The target was Tubulin-specific chaperone A from Orbiliaceae.

Target sequence: MPPPSPLKIRTSSVTRLIKEEQSYHKELASQKARLQRMEDNNEDVYEIKQQKKVVVDTEQMIPAVQQKLELAVEALELQLELIEEETDEKKAAVLAVEEAKKIYEGQPSSVGNSLFTEAA

Starting minibinder sequence: SMTEEEMETRRQIEKLIMEGIEKDQEIKAHPEKITPAERLFYISHADALEELLVKVVEILEKAEAQ

All structures and binding effects described here were computed, and would need confirmation by experiment.

Step 1 applied L40W/D47W to the starting design, the first template. Binder L40 lay against target M61 and K68 and made a backbone hydrogen bond to Y24, while binder D47 formed a salt bridge with target R16. The predicted consequence was preserved binding, and the template stayed. W40 added target A64 and V65, and W47 traded the salt bridge for packing on K68 and A72. New nonpolar contact may have offset lost polar bonds.

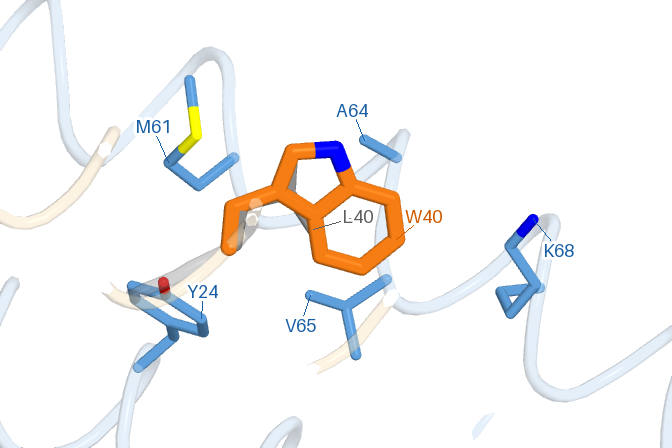
L40W beside target Y24, M61, A64, V65 and K68, with the old side chain gray, the new one orange and target residues blue. The close-ups each come from a single predicted structure, whose polar contacts are dashed; the text follows the consensus of the predictions, so the two can differ.

Step 2, V54W, replaced a binder valine nestled against target P6, I9 and R10. After this mutation, the predicted affinity was far lower. The variant could not be placed reliably on the target, perhaps because tryptophan was too large for the space that valine occupied.

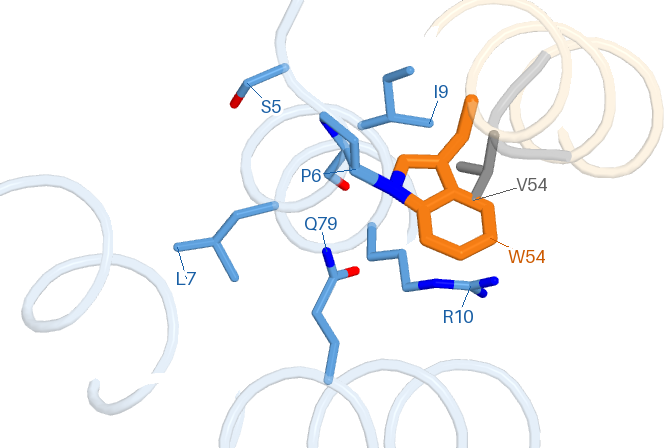
V54W among target P6, I9, R10 and their neighbours.

Step 3 was R39H. Binder R39 formed a salt bridge with target E20, hydrogen-bonded to S23 and rested on Y24. As a variant of the template, R39H was predicted to be a far weaker binder. No dependable complex emerged, so it was unclear whether the loss of arginine or a poor fit of the histidine ring was responsible.

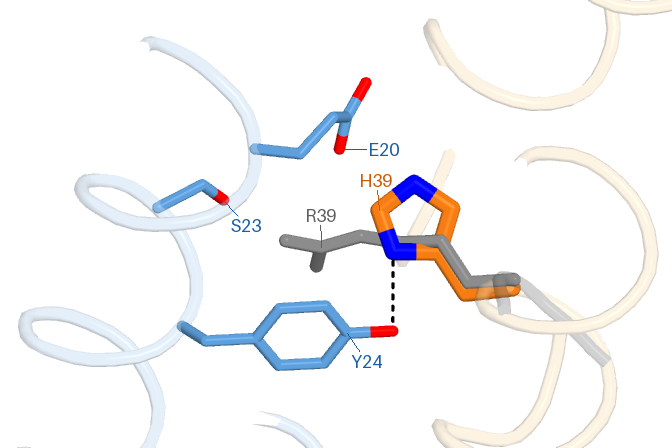
R39H with target E20, S23 and Y24.

Step 4, E58S, changed a binder glutamate that only grazed target P6 and Q79. The computed consequence was weakened binding, with an uncertain binding position. Such marginal contacts did not explain the loss, though serine's lower preference for helices may have contributed.

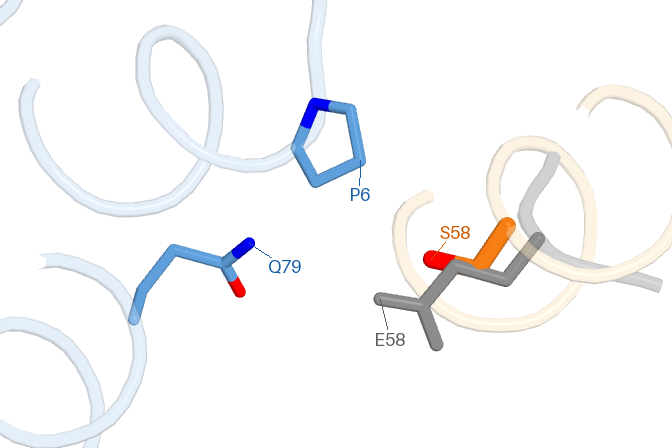
E58S near target P6 and Q79.

Step 5 made K28T in the binder's first helix. K28 packed against target E20 and formed a salt bridge with it, but also sat near the positive target R16. After K28T, the modelled affinity was far higher, and this variant became the template. T28 hydrogen-bonded to E20, so the short, neutral side chain probably relieved repulsion from R16 while keeping a polar link. A salt bridge has to be judged together with the charges around it.

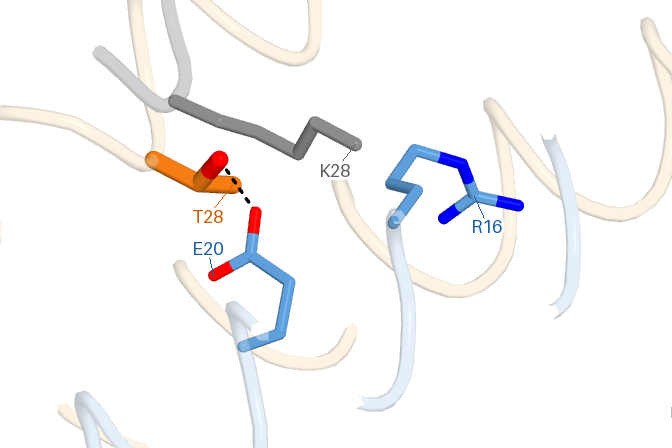
K28T with target R16 and E20.

Step 6 combined R39E/I43E. Binder R39 still paired with target E20, and binder I43 lay against target E20 and Y24, with a backbone hydrogen bond to R16. The variant was expected to bind far more weakly than the template, and its placement was unreliable. Two new negative charges near E20 plausibly caused repulsion, although neither mutation was tested alone.

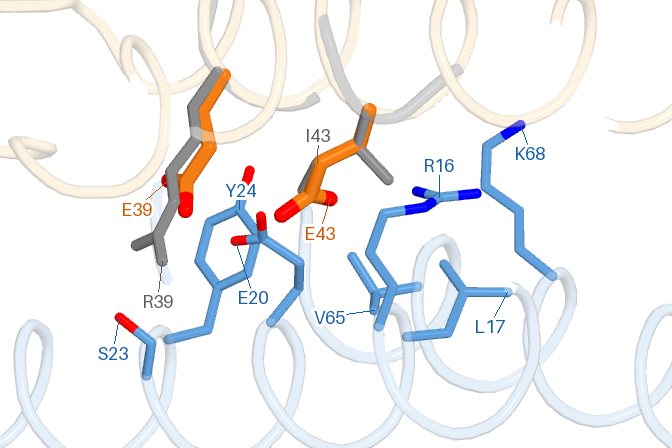
R39E/I43E laid onto the earlier design's pose, near target R16, E20, S23 and Y24.

Step 7, D47N/E51F, replaced two binder acids: D47, now bridging to target R16 and K68, and E51, bridging to target R10. The predicted result was greatly weakened binding. N47 rested on target L17, and F51 hardly reached R10. Small packing gains elsewhere apparently could not make up for three lost salt bridges.

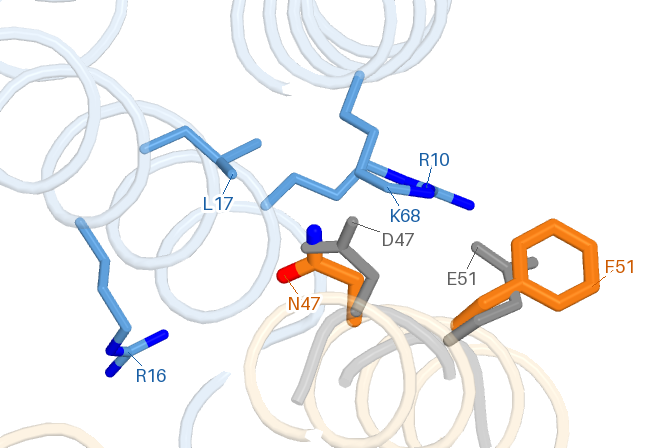
D47N/E51F with target R10, R16, L17 and K68.

Step 8 was E61Q, at a binder glutamate that just brushed target P6. Afterwards the computed affinity was about the same, and the template was unchanged. Q61 made equally faint contact, suggesting that the charge here mattered little by itself.

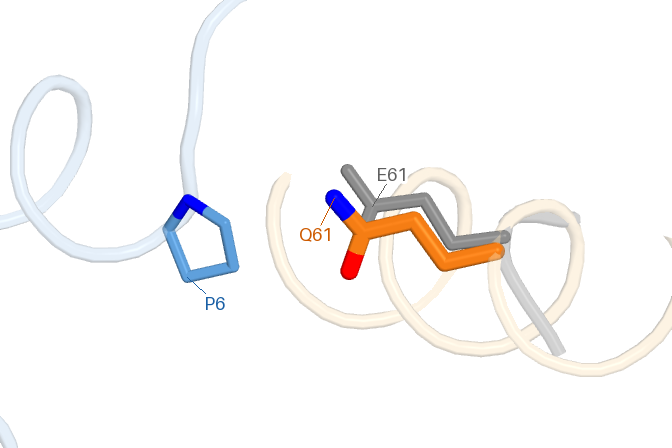
E61Q beside target P6.

Step 9, E51V, changed only the binder glutamate that paired with target R10. Relative to the template, this variant was a far weaker binder in the prediction. V51 held no steady target contact, and binder D47 also lost its bridge to target K68. Together with step 7, this suggested that target R10 needed an acidic partner, a role that nonpolar side chains could not fill.

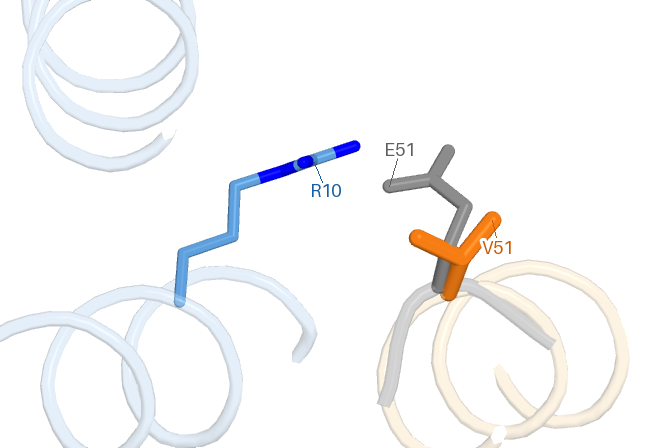
E51V beside target R10.

Step 10 introduced L40Y where the binder's leucine touched target M61, A64 and K68. The modelled consequence was preserved binding, and the mutation was not carried forward. Y40 kept those contacts and the backbone hydrogen bond to target Y24, and added V65. As in step 1, a larger ring reached more surface without an evident benefit.

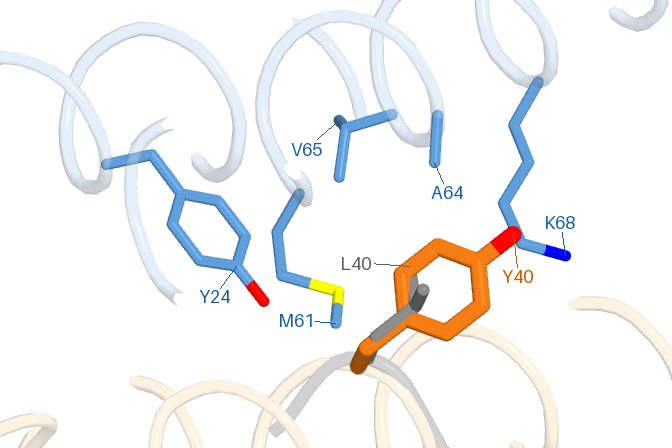
L40Y with target Y24, M61, A64, V65 and K68.

Step 11, T28Y, replaced the binder threonine that hydrogen-bonded to target E20. After T28Y, the predicted affinity was far lower. Y28 lay against target R16 and E20 without that bond, and binder I43 and A46 lost their contacts with R16. The bulky ring probably disturbed the arrangement around R16, so being neutral was seemingly not enough at this position.

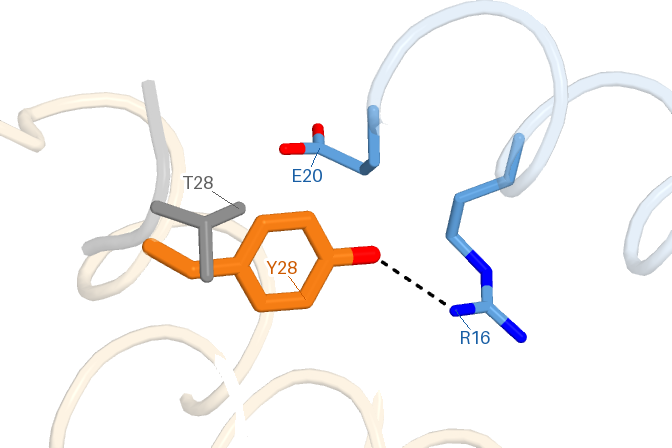
T28Y with target R16 and E20.

Step 12 was S44D/A46K. Binder S44 hydrogen-bonded to target K68, and binder A46 sat against target R16. The variant was computed to be a far weaker binder than the template, with no trustworthy bound structure. A long, positive lysine beside R16 was a plausible cause, but the two mutations were not separated.

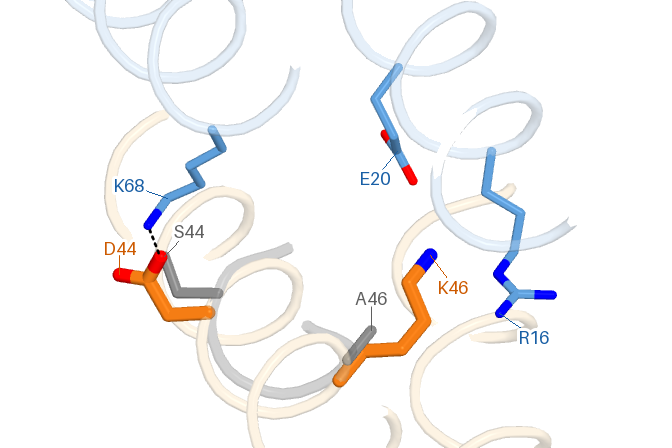
S44D/A46K near target R16, E20 and K68.

Step 13 combined R10V/E61Q. The binder's own R10, in its first helix, lay against target P3, while binder E61 skimmed target P6. The predicted consequence was strengthened binding, and both mutations entered the template. V10 had no steady target contact, but Q61 now packed against P6, binder E14 and L60 against P3, and binder V57 against target I9. The helices may have settled more closely around the target's N-terminal end. Since E61Q alone had changed little, the gain seemed to require R10V, either by itself or in combination.

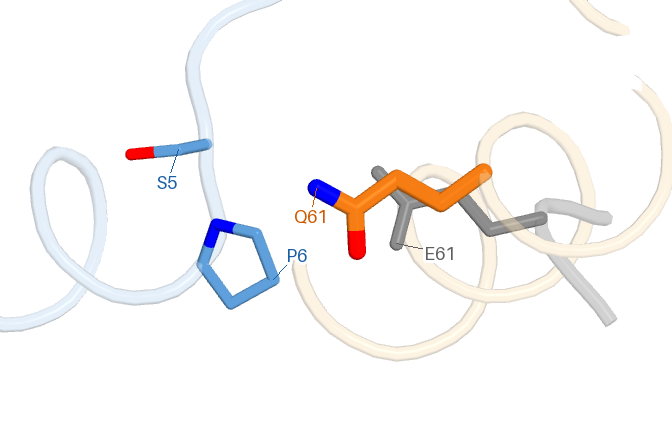
E61Q with target S5 and P6.

Step 14, R39G, removed the binder side chain that engaged target E20, S23 and Y24. After R39G, the computed affinity was higher, and this variant became the template. G39 only grazed target Y24 and M61, and binder P36 and L40 lost their backbone hydrogen bonds to Y24. However, P31 in the binder's loop gained packing on target S23 and Y24, as did binder T28 on E20. Removing the side chain may have let the loop approach, which histidine or glutamate would not have allowed, though those were tried on earlier templates.

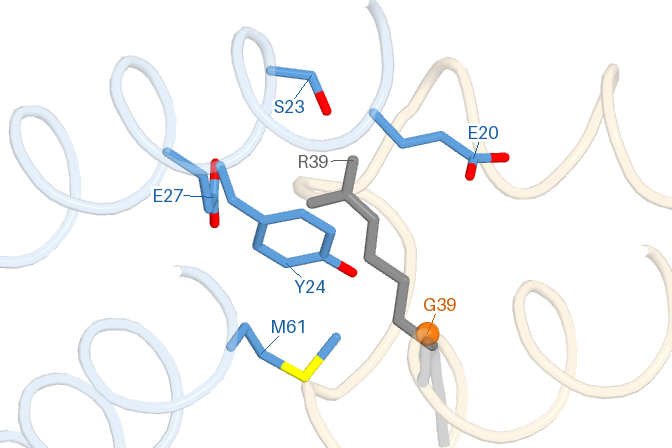
R39G with target E20, S23, Y24, E27 and M61.

Step 15 made P31L/L40W. Binder P31 rested on target S23, Y24 and E27, and binder L40 on target M61. This variant was predicted to bind far more weakly than the template. The binder shifted, neither new residue kept a steady target contact, and binder T28 lost its hold on target E20. Losing the rigid proline may have reshaped the loop, but W40 could not be cleared, because rings at that position had been tolerated only before R39G.

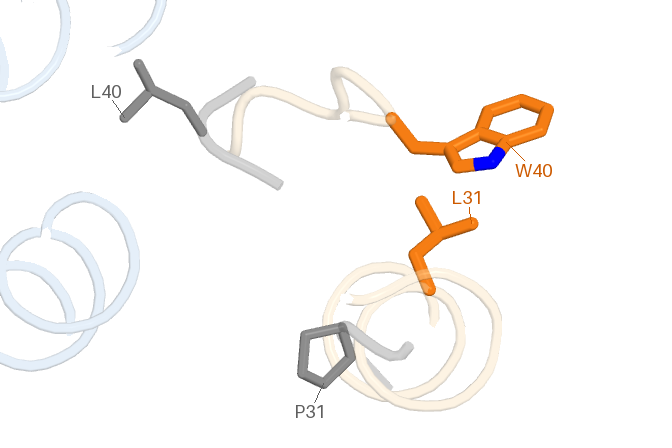
P31L/L40W with the old binder laid onto the new pose and no target residue close enough to draw.

Step 16 was M18Q/S44E, at binder residues that respectively touched target P4 and hydrogen-bonded to target K68. The expected consequence was preserved binding, and the template stayed. Q18 still touched P4, while E44 formed a salt bridge with K68 and binder D47 lost its own. The lysine seemed merely to have exchanged partners.

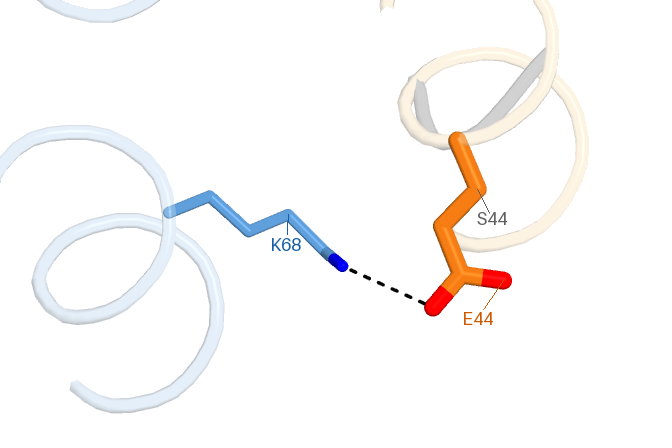
S44E beside target K68.

Step 17, P31Y/I43E, changed the binder's loop proline, which lay on target S23, Y24 and E27, and the isoleucine that touched target E20 and K68. After these mutations, the modelled affinity was far lower, and no reliable complex was obtained. An altered loop, an acid beside E20, or both could have been responsible, echoing steps 15 and 6.

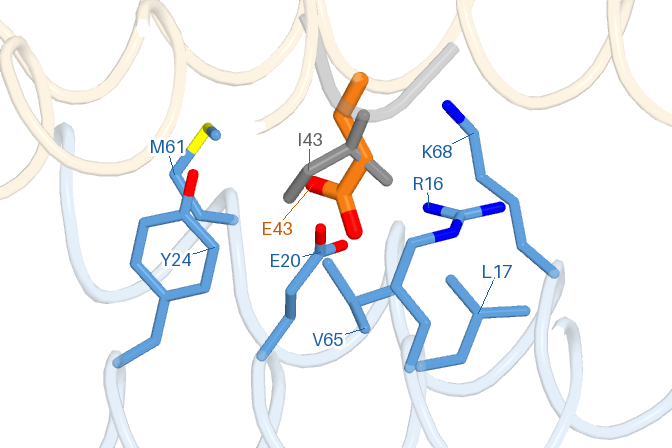
I43E among target R16, L17, E20, Y24 and K68.

Step 18 introduced E58M at a binder glutamate that scarcely reached target P6. As a variant of the template, it was predicted to be about as effective a binder, and was not kept. M58 was similarly peripheral. The charge therefore looked dispensable, and because methionine suits helices, the result fitted the idea that serine had cost helix stability in step 4.

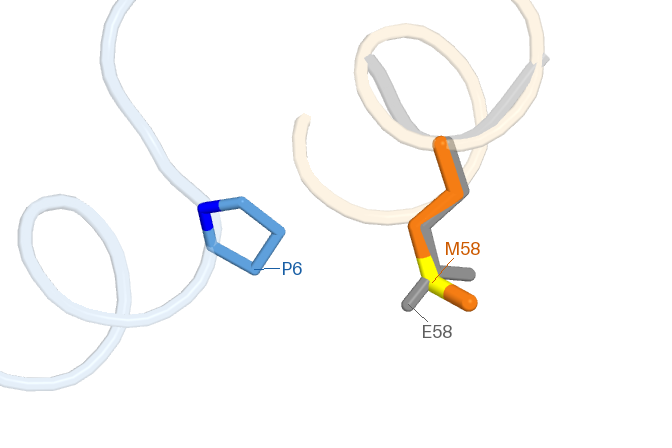
E58M near target P6.

Step 19, L53V, shortened a binder side chain lying against target I9. The computed consequence was preserved binding, and the template kept its leucine. V53 still touched I9, so a smaller nonpolar residue apparently sufficed.

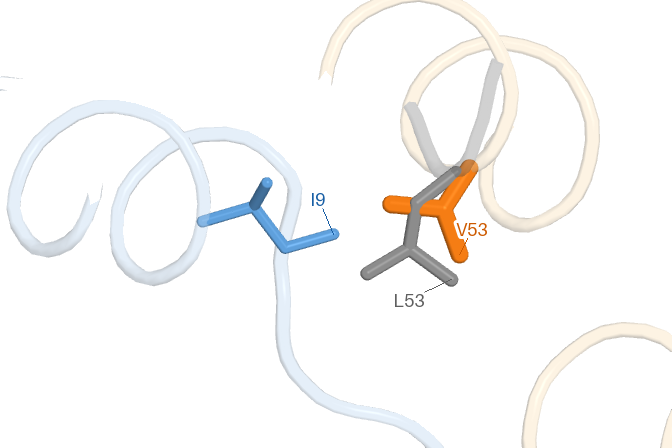
L53V beside target I9.

The best design overall was the template from step 14, which carried R10V/K28T/R39G/E61Q. It was predicted to bind far more strongly than the starting design, through a confidently modelled interface.

Final sequence: SMTEEEMETVRQIEKLIMEGIEKDQEITAHPEKITPAEGLFYISHADALEELLVKVVEILQKAEAQ

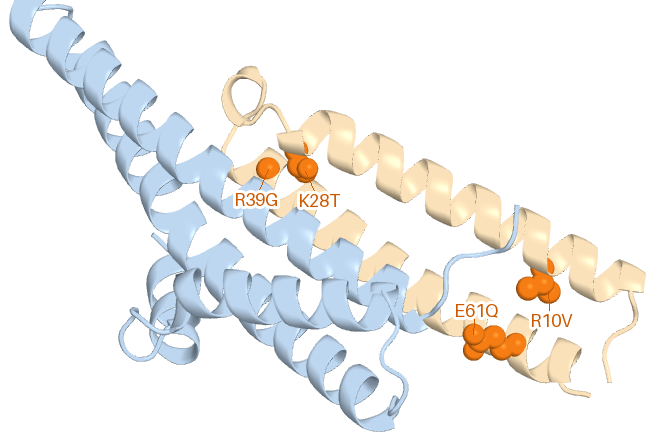
The whole final complex, with the target pale blue, the binder pale orange and side chains that differ from the start as orange spheres.

For this target, the predictions favored a binder whose second helix offered acids to the target's basic residues: D47 to R16 and K68, E50 to R16, and E51 to R10. The evidence was most direct for E51, whereas E50 was never varied. Further along, they favored modestly sized nonpolar side chains at binder positions 53, 54, 57 and 60 against target P3, P6 and I9, with binder V10 and Q61 as a pair. Near target E20, S23 and Y24, they preferred a close approach, with a small, neutral hydrogen-bonding residue at binder position 28, proline retained at 31 and glycine at 39.

The predictions disfavored bulky rings at binder positions 28 and 54, histidine at 39, serine at 58 and loss of the acid at 51. They also suggested avoiding positive charge beside target R16 and, from paired mutations only, negative charge beside target E20. Extra contact at binder position 40 or an exchanged salt bridge at 44 brought no predicted gain in binding, so fit and compatible neighbouring charges appeared to matter more than simply adding contacts.